# Fitting a helical minibinder to a Lachancea protein

A tryptophan sits on a helix near the end of the target, the Lachancea protein LADA_0C01354g1_1, with its broad indole ring flanked by leucines and charged residues. That helix and the neighboring loops and strands formed the site for a 66-residue minibinder. All structures here were computed, so every effect on binding is a prediction, not a measurement.

Target sequence, possibly one domain of the protein: MINEELLRELENIDRIHYKSLWLDAADDLDNKLLELFSFGKVQDASNIDINDFTHLMWRKLKRLTLLDLCCRKRTLTVEEIRTKCGLQNSIEADQLLMSIGTWVEFSIDQVSGEICILQCHEHRDVYNGEKSLKFVTVENSGRTILEDLRKWKTKLTCEL

Starting binder: SKGMTPEERKRYNRRIIEEHALEKKWLLSRVKLYARDPKDRKEVKETVEEFLEAYKNFLAVVRKLS

In silico complex, binder last:
């Protein structure tokens, strides 16, 4: 059963950052939930042994998953958003994208339908190894960014 | 399928330069946000410098061909 005070925070539409709560979490369930909402994605929720994510918790996790995508890639497709955020159709993907409009500036190419991320005003919690992760694999980390830079360096060299 | 005129080549090279400039800005902004562990500071600096050198060399070559 989820702690009521924690539940209120995980359902808070405006909250983005859960890392400070994660660092202070003593209870095992609280720790897993806060790891998920700090660093995880919709796909990681199956690793928590709890049946009763509320509708608002799922909404929050989907919004955080999309923010993570927007901070990771400069261009996205509606299908990519739909699949990565666990949505049923393109209408839900459009609604989710519009729901984070205060966090992320984007434009939609009217011909291709691609979503171009112009600027992220917000970002997710940054994991710096403060304590071990139980189940989440972090995709937006300092290590993955350095790997991306190295990949692009190689690409630029090979294109000559 | 690759029979570009000189003018088509010039426009193509300009588009590549523009796209790569956007990608560079995006990548560096992500470094600023996510690569903040003090233990990695030297590696981050070196990786960014190597990337910027490669980017500069790429631009010099493409601009010469344009």
């Amino acid at each position: 059963m989820i702690n009521e005070e924690l539940l209120r925070e995980l359902e808070n539409i405006d909250r983005i950052h859960y890392k400070s709560l994660w660092l202070d979490a003593a209870d095992d369930l609280d720790n897993k939930l806060l790891e998920l909402f700090s660093f995880g994605k919709v796909q990681d929720a199956s690793n928590i042994d709890i049946n009763d994510f509320t509708h608002l918790m799922w909404r929050k996790l989907k919004r955080l998953t999309l923010l993570d995508l927007c901070c990771r890639k400069r261009t996205l497709t509606v299908e990519e958003i739909r699949t990565k955020c666990g949505l049923q159709n393109s209408i839900e993907a459009d609604q989710l994208l519009m729901s984070i409009g205060t966090w992320v500036e984007f434009s939609i190419d009217q011909v291709s339908g691609e979503i171009c991320i112009l600027q992220c005003h917000e970002h997710r919690d940054v994991y710096n190894g403060e304590k071990s992760l139980k189940f989440v694999t972090v995709e937006n980390s300092g290590r993955t960014i350095l790997e991306d830079l190295r990949k692009w360096k190689t690409k630029l060299t090979c294109e000559l | 399928s690759k029979g570009m005129t000189p003018e088509e080549r010039k426009r193509y090279n300009r588009r590549i330069i523009e796209e790569h400039a956007l990608e560079k800005k995006w990548l560096l902004s992500r470094v600023k946000l996510y690569a903040r562990d003090p233990k990695d500071r030297k590696e981050v600096k070196e990786t960014v410098e190597e990337f910027l050198e490669a980017y500069k060399n790429f631009l010099a070559v493409v601009r010469k061909l344009s």

The binder's first helix reached from the target's Arg74 loop to that tryptophan, Trp152, while its second followed the target helix from Leu146 toward Leu160. All replacements were in the binder, and each variant was built on the parent sequence, the best design up to that point.

## 1. Positions 22 and 31

The Leu22Trp, Val31Gln variant was predicted to associate far less readily than the parent sequence. Leu22 had only grazed the target's Arg74, whereas Val31 had rested against its Ile145 and Leu149. A polar amide may suit that greasy patch poorly, but the variant had no reliable pose to inspect.

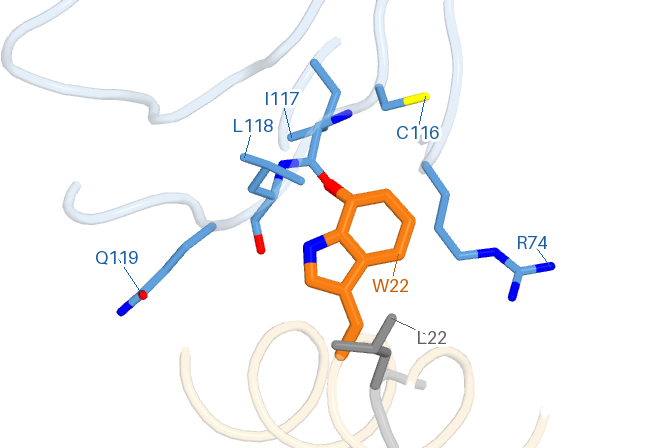
Leu22Trp near the target's Arg74 and Ile117, with the old side chain gray, the new one orange and target residues blue. The close-ups each come from a single predicted structure, whose polar contacts are dashed; the discussion ignores those that don't recur across predictions.

## 2. Positions 60 and 65

With Ala60Arg and Leu65Lys, predicted binding went up. Neither helix 2 position touched the target steadily before or after, so direct contacts did not explain the gain. Elsewhere, Lys25 formed a salt bridge with the target's Glu105, and Ser29 hydrogen-bonded to its Cys120 backbone. Both replacements were carried forward.

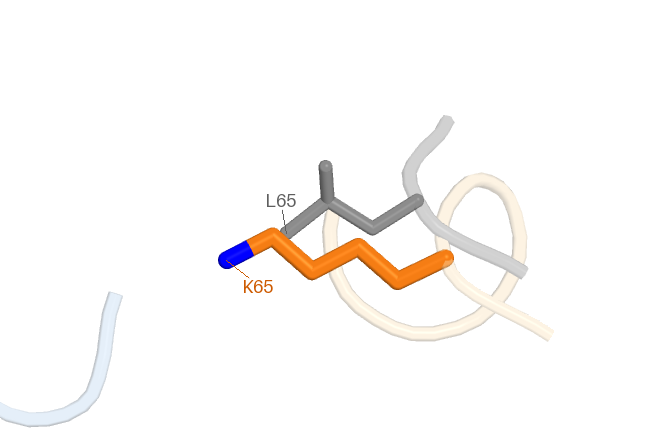
Leu65Lys, with no target residue close enough to draw.

## 3. Positions 19 and 30

Relative to the parent sequence, Glu19Val and Arg30Ala made the modelled interaction far weaker. Valine gave up a salt bridge with the target's Arg74. Arg30 had linked two parts of the target, hydrogen-bonding to the Cys71 backbone and pairing with Asp148, and alanine could do neither. Either loss could have been responsible.

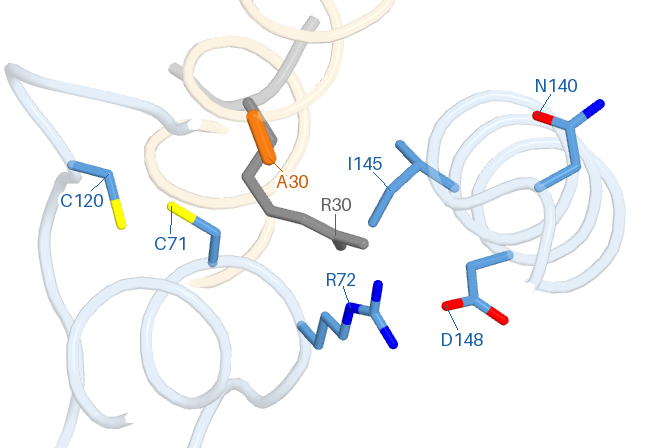
Arg30Ala beside the target's Cys71, Ile145 and Asp148.

## 4. Positions 30, 31, 33 and 55

For Arg30Met, Val31Met, Leu33Tyr and Tyr55Ile, predicted affinity was severely compromised. The binder shifted, and uncharged Met30 lay against the target's His123 and Val126 without arginine's polar bonds. Tyr33 left the target's Cys120–His123 stretch for its His17. Met31 and Ile55 still found hydrophobic partners.

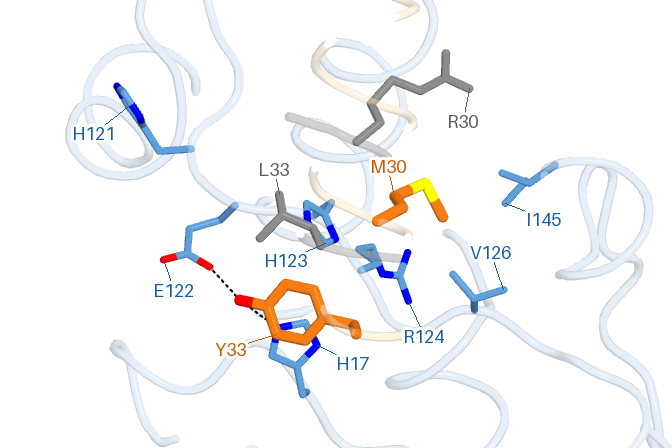
Arg30Met and Leu33Tyr near the target's His17, His123 and Val126.

## 5. Positions 43, 51, 54 and 55

The Glu43Ala, Phe51Met, Ala54Ile, Tyr55Val variant was expected to bind far less readily. Alanine removed salt bridges with the target's Arg143 and Arg150, and Met51 covered less of the target helix than the phenylalanine ring had. Ile54 settled against the target's Lys153 and Leu156, and Val55 met its Trp152, apparently without making up the difference.

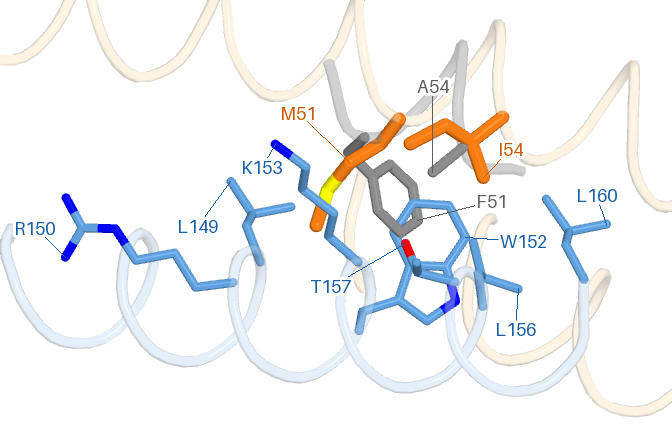
Phe51Met and Ala54Ile facing the target's Leu149, Trp152, Lys153 and Leu156.

## 6. Positions 30, 33, 43 and 47

With Arg30Lys, Leu33Tyr, Glu43Asp and Thr47Val, predicted binding fell sharply. Lysine preserved the bonds to the target's Cys71 and Asp148, so keeping those was not enough. Tyr33 touched only the target's His123, while the shorter Asp43 and the hydroxyl-free Val47 each lost a polar link to its Arg150.

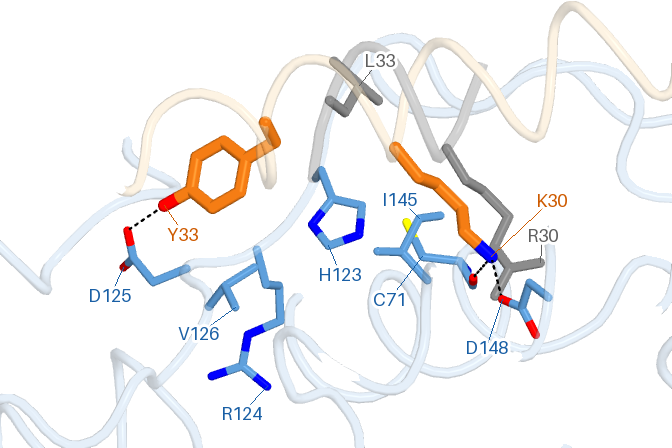
Arg30Lys and Leu33Tyr near the target's Cys71, His123 and Asp148.

## 7. Positions 20, 26, 37 and 51

His20Ala, Trp26Phe, Asp37Asn and Phe51Tyr made the modelled interaction stronger. Phe26 lost tryptophan's hydrogen bond to the target's Cys70 backbone but stayed against its Arg72–Arg74 loop and Ile117, suggesting that the ring mattered more than that bond. Tyr51 kept its place on the target's Leu149 and Trp152, and Asn37 hydrogen-bonded to its Asn128. Ala20 surrendered a hydrogen bond to the target's Glu159, which the binder's Tyr12 now engaged. All four were carried forward, their separate contributions unknown.

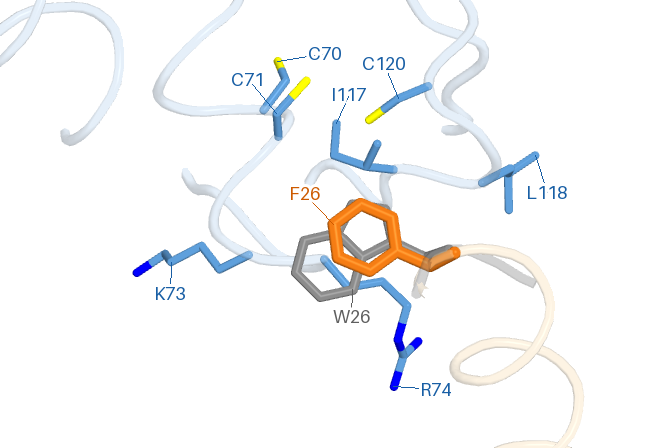
Trp26Phe among the target's Cys71, Lys73, Arg74 and Ile117.

## 8. Positions 38 and 57

For Pro38Ser and Asn57Val, predicted affinity improved. Ser38, in the binder's connecting loop, took over the hydrogen bond to the target's Asn128 from Asn37. Asn57 had only brushed the target's Leu160, whereas valine nestled against its Lys153 and Leu156, plausibly a better match for their hydrocarbon portions. This variant became the parent sequence.

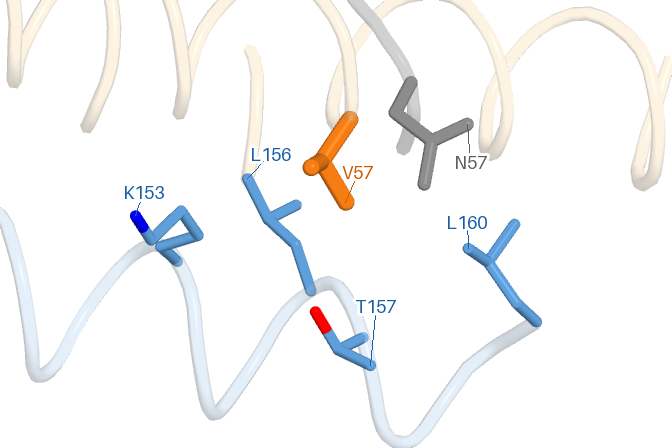
Asn57Val near the target's Lys153 and Leu156, with the old binder laid onto the new pose.

## 9. Positions 23, 27, 54 and 58

The Glu23Ile, Leu27Phe, Ala54Val, Phe58Gln variant was predicted to associate far less readily. Ile23 could not keep the salt bridge with the target's Arg74, and Phe27 traded the target's Leu149 for Asp148. Val54 and Gln58 both left its Trp152. The binder shifted, perhaps because so much changed around that ring.

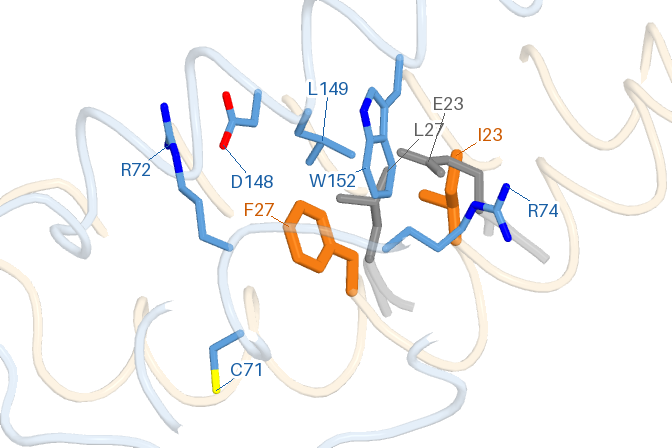
Leu27Phe and Glu23Ile near the target's Arg74, Leu149 and Trp152.

## 10. Positions 39 and 44

With Lys39Gly and Val44Ile, predicted binding was essentially flat. Glycine gave up only a glancing contact with the target's Asn128, and the longer Ile44 reached its Gly142 and Leu146. The pose shifted and Phe26 lost the target's Ile117, so gains and losses may have cancelled. The parent sequence was retained.

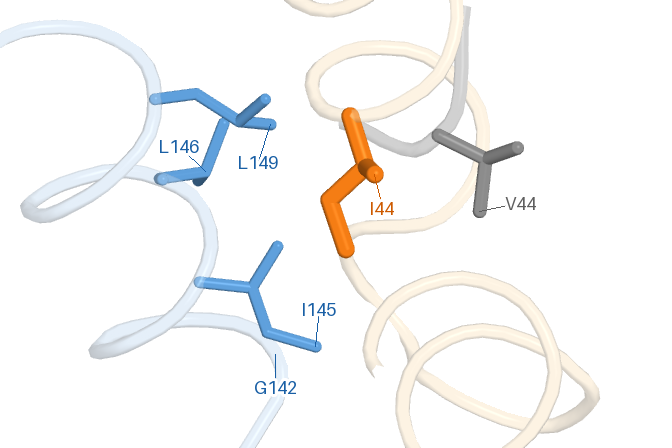
Val44Ile near the target's Gly142 and Leu146, with the old binder laid onto the new pose.

## 11. Positions 23, 24, 25 and 58

Glu23Leu, Lys24Arg, Lys25Tyr and Phe58Ile made the modelled interaction far weaker. Leu23 still touched the target's Trp152 but had no charge to offer its Arg74. Arg24 and Ile58 lost contact with that tryptophan, and Tyr25 left the target's Gln119. As in variant 9, a lost salt bridge accompanied thinner coverage of the indole.

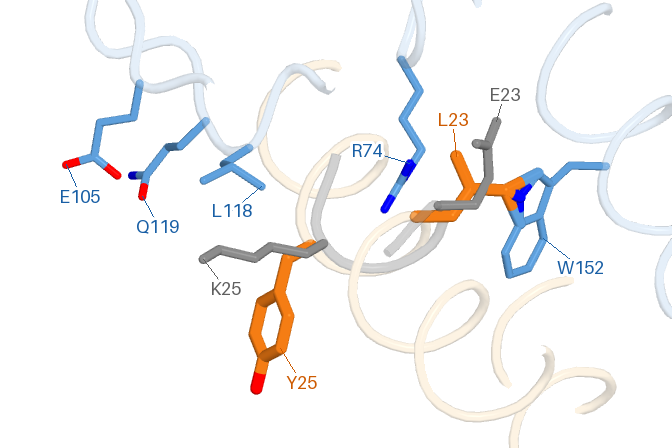
Lys25Tyr and Glu23Leu near the target's Arg74, Gln119 and Trp152.

## 12. Positions 12, 19, 27 and 54

For Tyr12Phe, Glu19Arg, Leu27Lys and Ala54Pro, predicted affinity was severely compromised. No dependable pose emerged, leaving only chemical inference. Phe12 lacked the hydroxyl that had bonded to the target's Glu159, Arg19 would face a like charge in its Arg74, and Lys27 would bring charge to its Leu149 and Trp152. Proline could also have kinked helix 2.

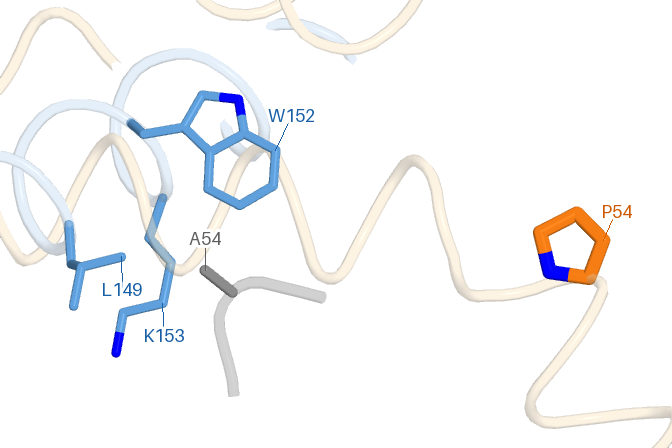
Ala54Pro near the target's Leu149, Trp152 and Lys153, with the variant laid onto the parent's pose.

## 13. Positions 18 and 47

The Glu18Lys, Thr47Ile variant was expected to bind about as readily as the parent sequence. Position 18 made no steady target contact with either charge. In a shifted pose, position 47 moved from the target's Ile145 to its Leu146, Leu149 and Arg150, but the broader contact brought no net benefit. Neither replacement was kept.

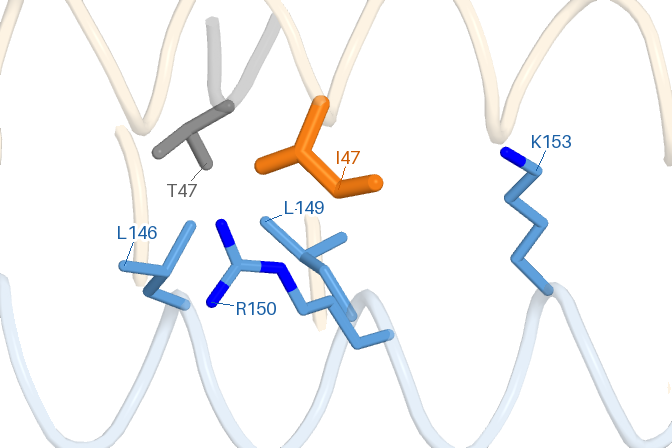
Thr47Ile near the target's Leu146, Leu149 and Arg150, with the old binder laid onto the new pose.

## 14. Positions 26, 43, 50 and 64

With Phe26Arg, Glu43Tyr, Glu50Ala and Lys64Ala, predicted binding dropped steeply. Arg26 hardly touched the target's Cys71–Arg74 segment, possibly repelled by its positive charges. Ala50 lost salt bridges with the target's Arg150 and Lys153, and Ala64 lost a hydrogen bond to its Leu160 backbone. Tyr43 did gain contact with the target's Leu146.

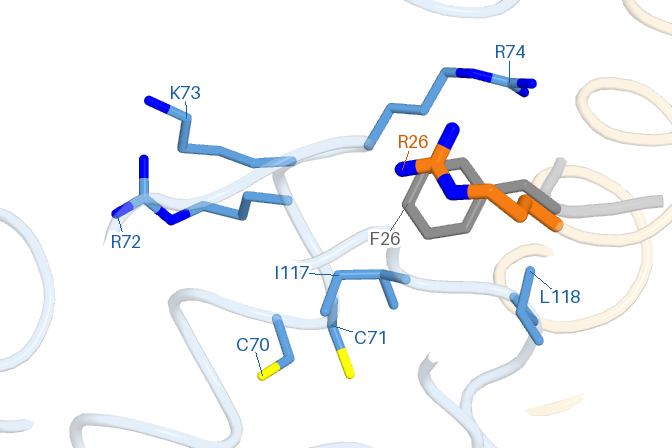
Phe26Arg beside the target's Arg72, Lys73, Arg74 and Ile117.

## 15. Positions 30, 37, 50 and 54

Arg30Asn, Asn37Lys, Glu50Ala and Ala54Phe made the modelled interaction far weaker. Asn30 kept the hydrogen bond to the target's Cys71 backbone but not the Asp148 salt bridge, and Ala50 again left its Arg150 and Lys153 without that partner. Lys37 reached the target's His123 and Phe54 spread along the target helix, yet the extra packing apparently could not compensate.

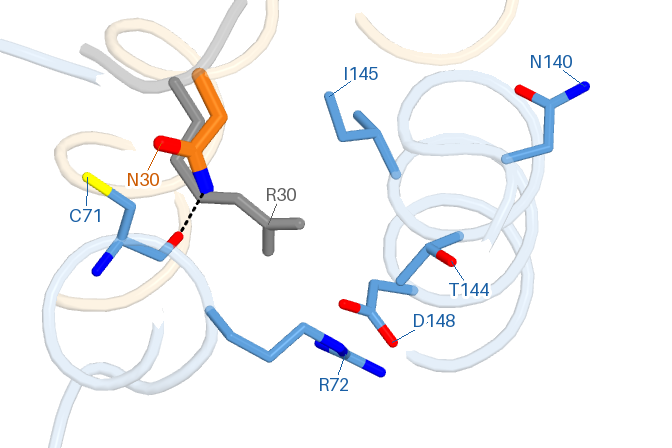
Arg30Asn near the target's Cys71, Ile145 and Asp148.

## 16. Positions 22 and 29

For Leu22Ser and Ser29His, predicted affinity was compromised, though less severely. Ser22 stayed against the target's Arg74 and added a hydrogen bond. His29 lost serine's bond to the target's Cys120 backbone, and neighboring Arg30 let go of its Cys71. The larger imidazole may have fitted poorly, although its effect was not isolated.

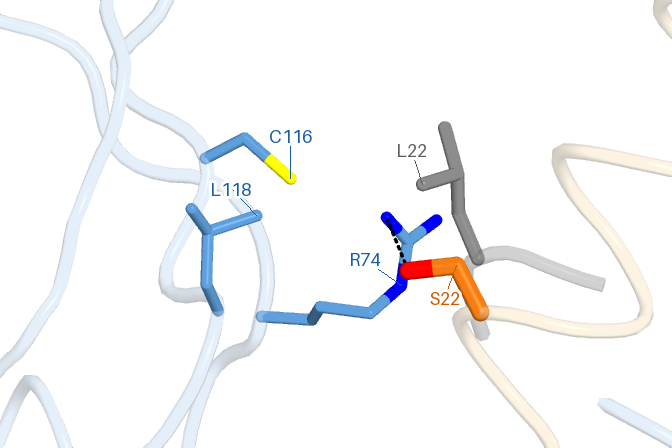
Leu22Ser near the target's Arg74, Cys116 and Leu118.

## 17. Positions 27 and 64

The Leu27Glu, Lys64Met variant was predicted to associate far less readily. Glu27 kept the target's Leu149 but lost Trp152, placing a carboxylate on a hydrophobic patch near its acidic Asp148. Met64 could not reproduce lysine's hydrogen bond to the target's final residue, Leu160, and made no steady contact.

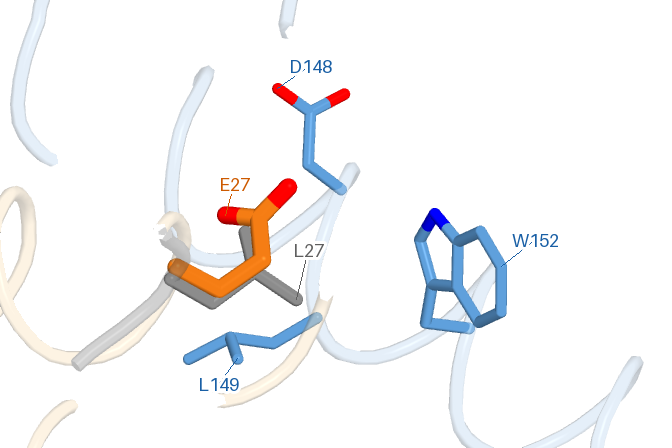
Leu27Glu facing the target's Asp148, Leu149 and Trp152.

## 18. Positions 25 and 26

With Lys25Leu and Phe26Glu, predicted binding was sharply down. Leu25 left the target's Gln119. Glu26 formed a salt bridge with the target's Arg74 but abandoned the ring's packing, while the binder shifted and Glu19 lost its own bridge to that arginine. With either charge faring badly at position 26, aromatic packing seemed the better fit.

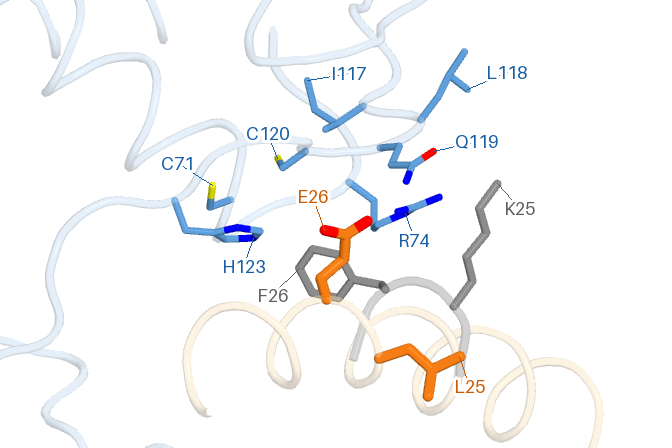
Phe26Glu and Lys25Leu near the target's Arg74, Ile117 and Gln119.

## What the target asks of a binder

The best design was variant 8, which also carried the replacements of variants 2 and 7. It had a confidently modelled interface and was predicted to bind far better than the starting binder.

Final binder: SKGMTPEERKRYNRRIIEEAALEKKFLLSRVKLYARNSKDRKEVKETVEEYLEAYKVFLRVVRKKS

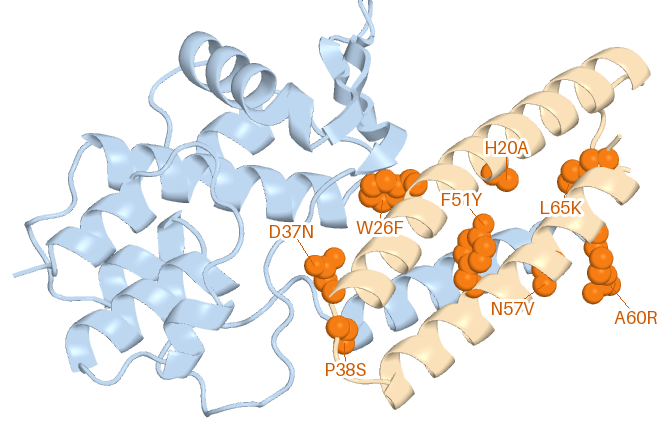
The final complex, with the target pale blue, the binder pale orange and side chains that differ from the start as orange spheres.

Because replacements always came in groups, the preferences at single positions remain inferences. The predictions favor covering the target's Leu149, Trp152 and Leu156 with hydrophobic side chains: leucine at binder position 27, valine at 31 and 57, and aromatic rings at 51 and 58, with a small alanine at 54. They also favor a ring at 26 against the target's Cys71–Arg74 segment and leucine at 33 along its Cys120–His123 stretch.

Around this core, they favor complementary polar groups. The binder's Glu19 and Glu23 paired with the target's Arg74, Glu50 with its Arg150 and Lys153, and Arg30 with its Asp148 and Cys71 backbone. The binder's Tyr12, Ser29, Ser38 and Lys64 supplied hydrogen bonds at the margins.

The predictions argue against charge at binder positions 26 and 27, proline or added bulk at 54, removing those glutamates, and replacing Arg30. Positions 18, 39, 44 and 47 tolerated some change, but a new contact was no guarantee of better predicted binding, especially when established ones were lost.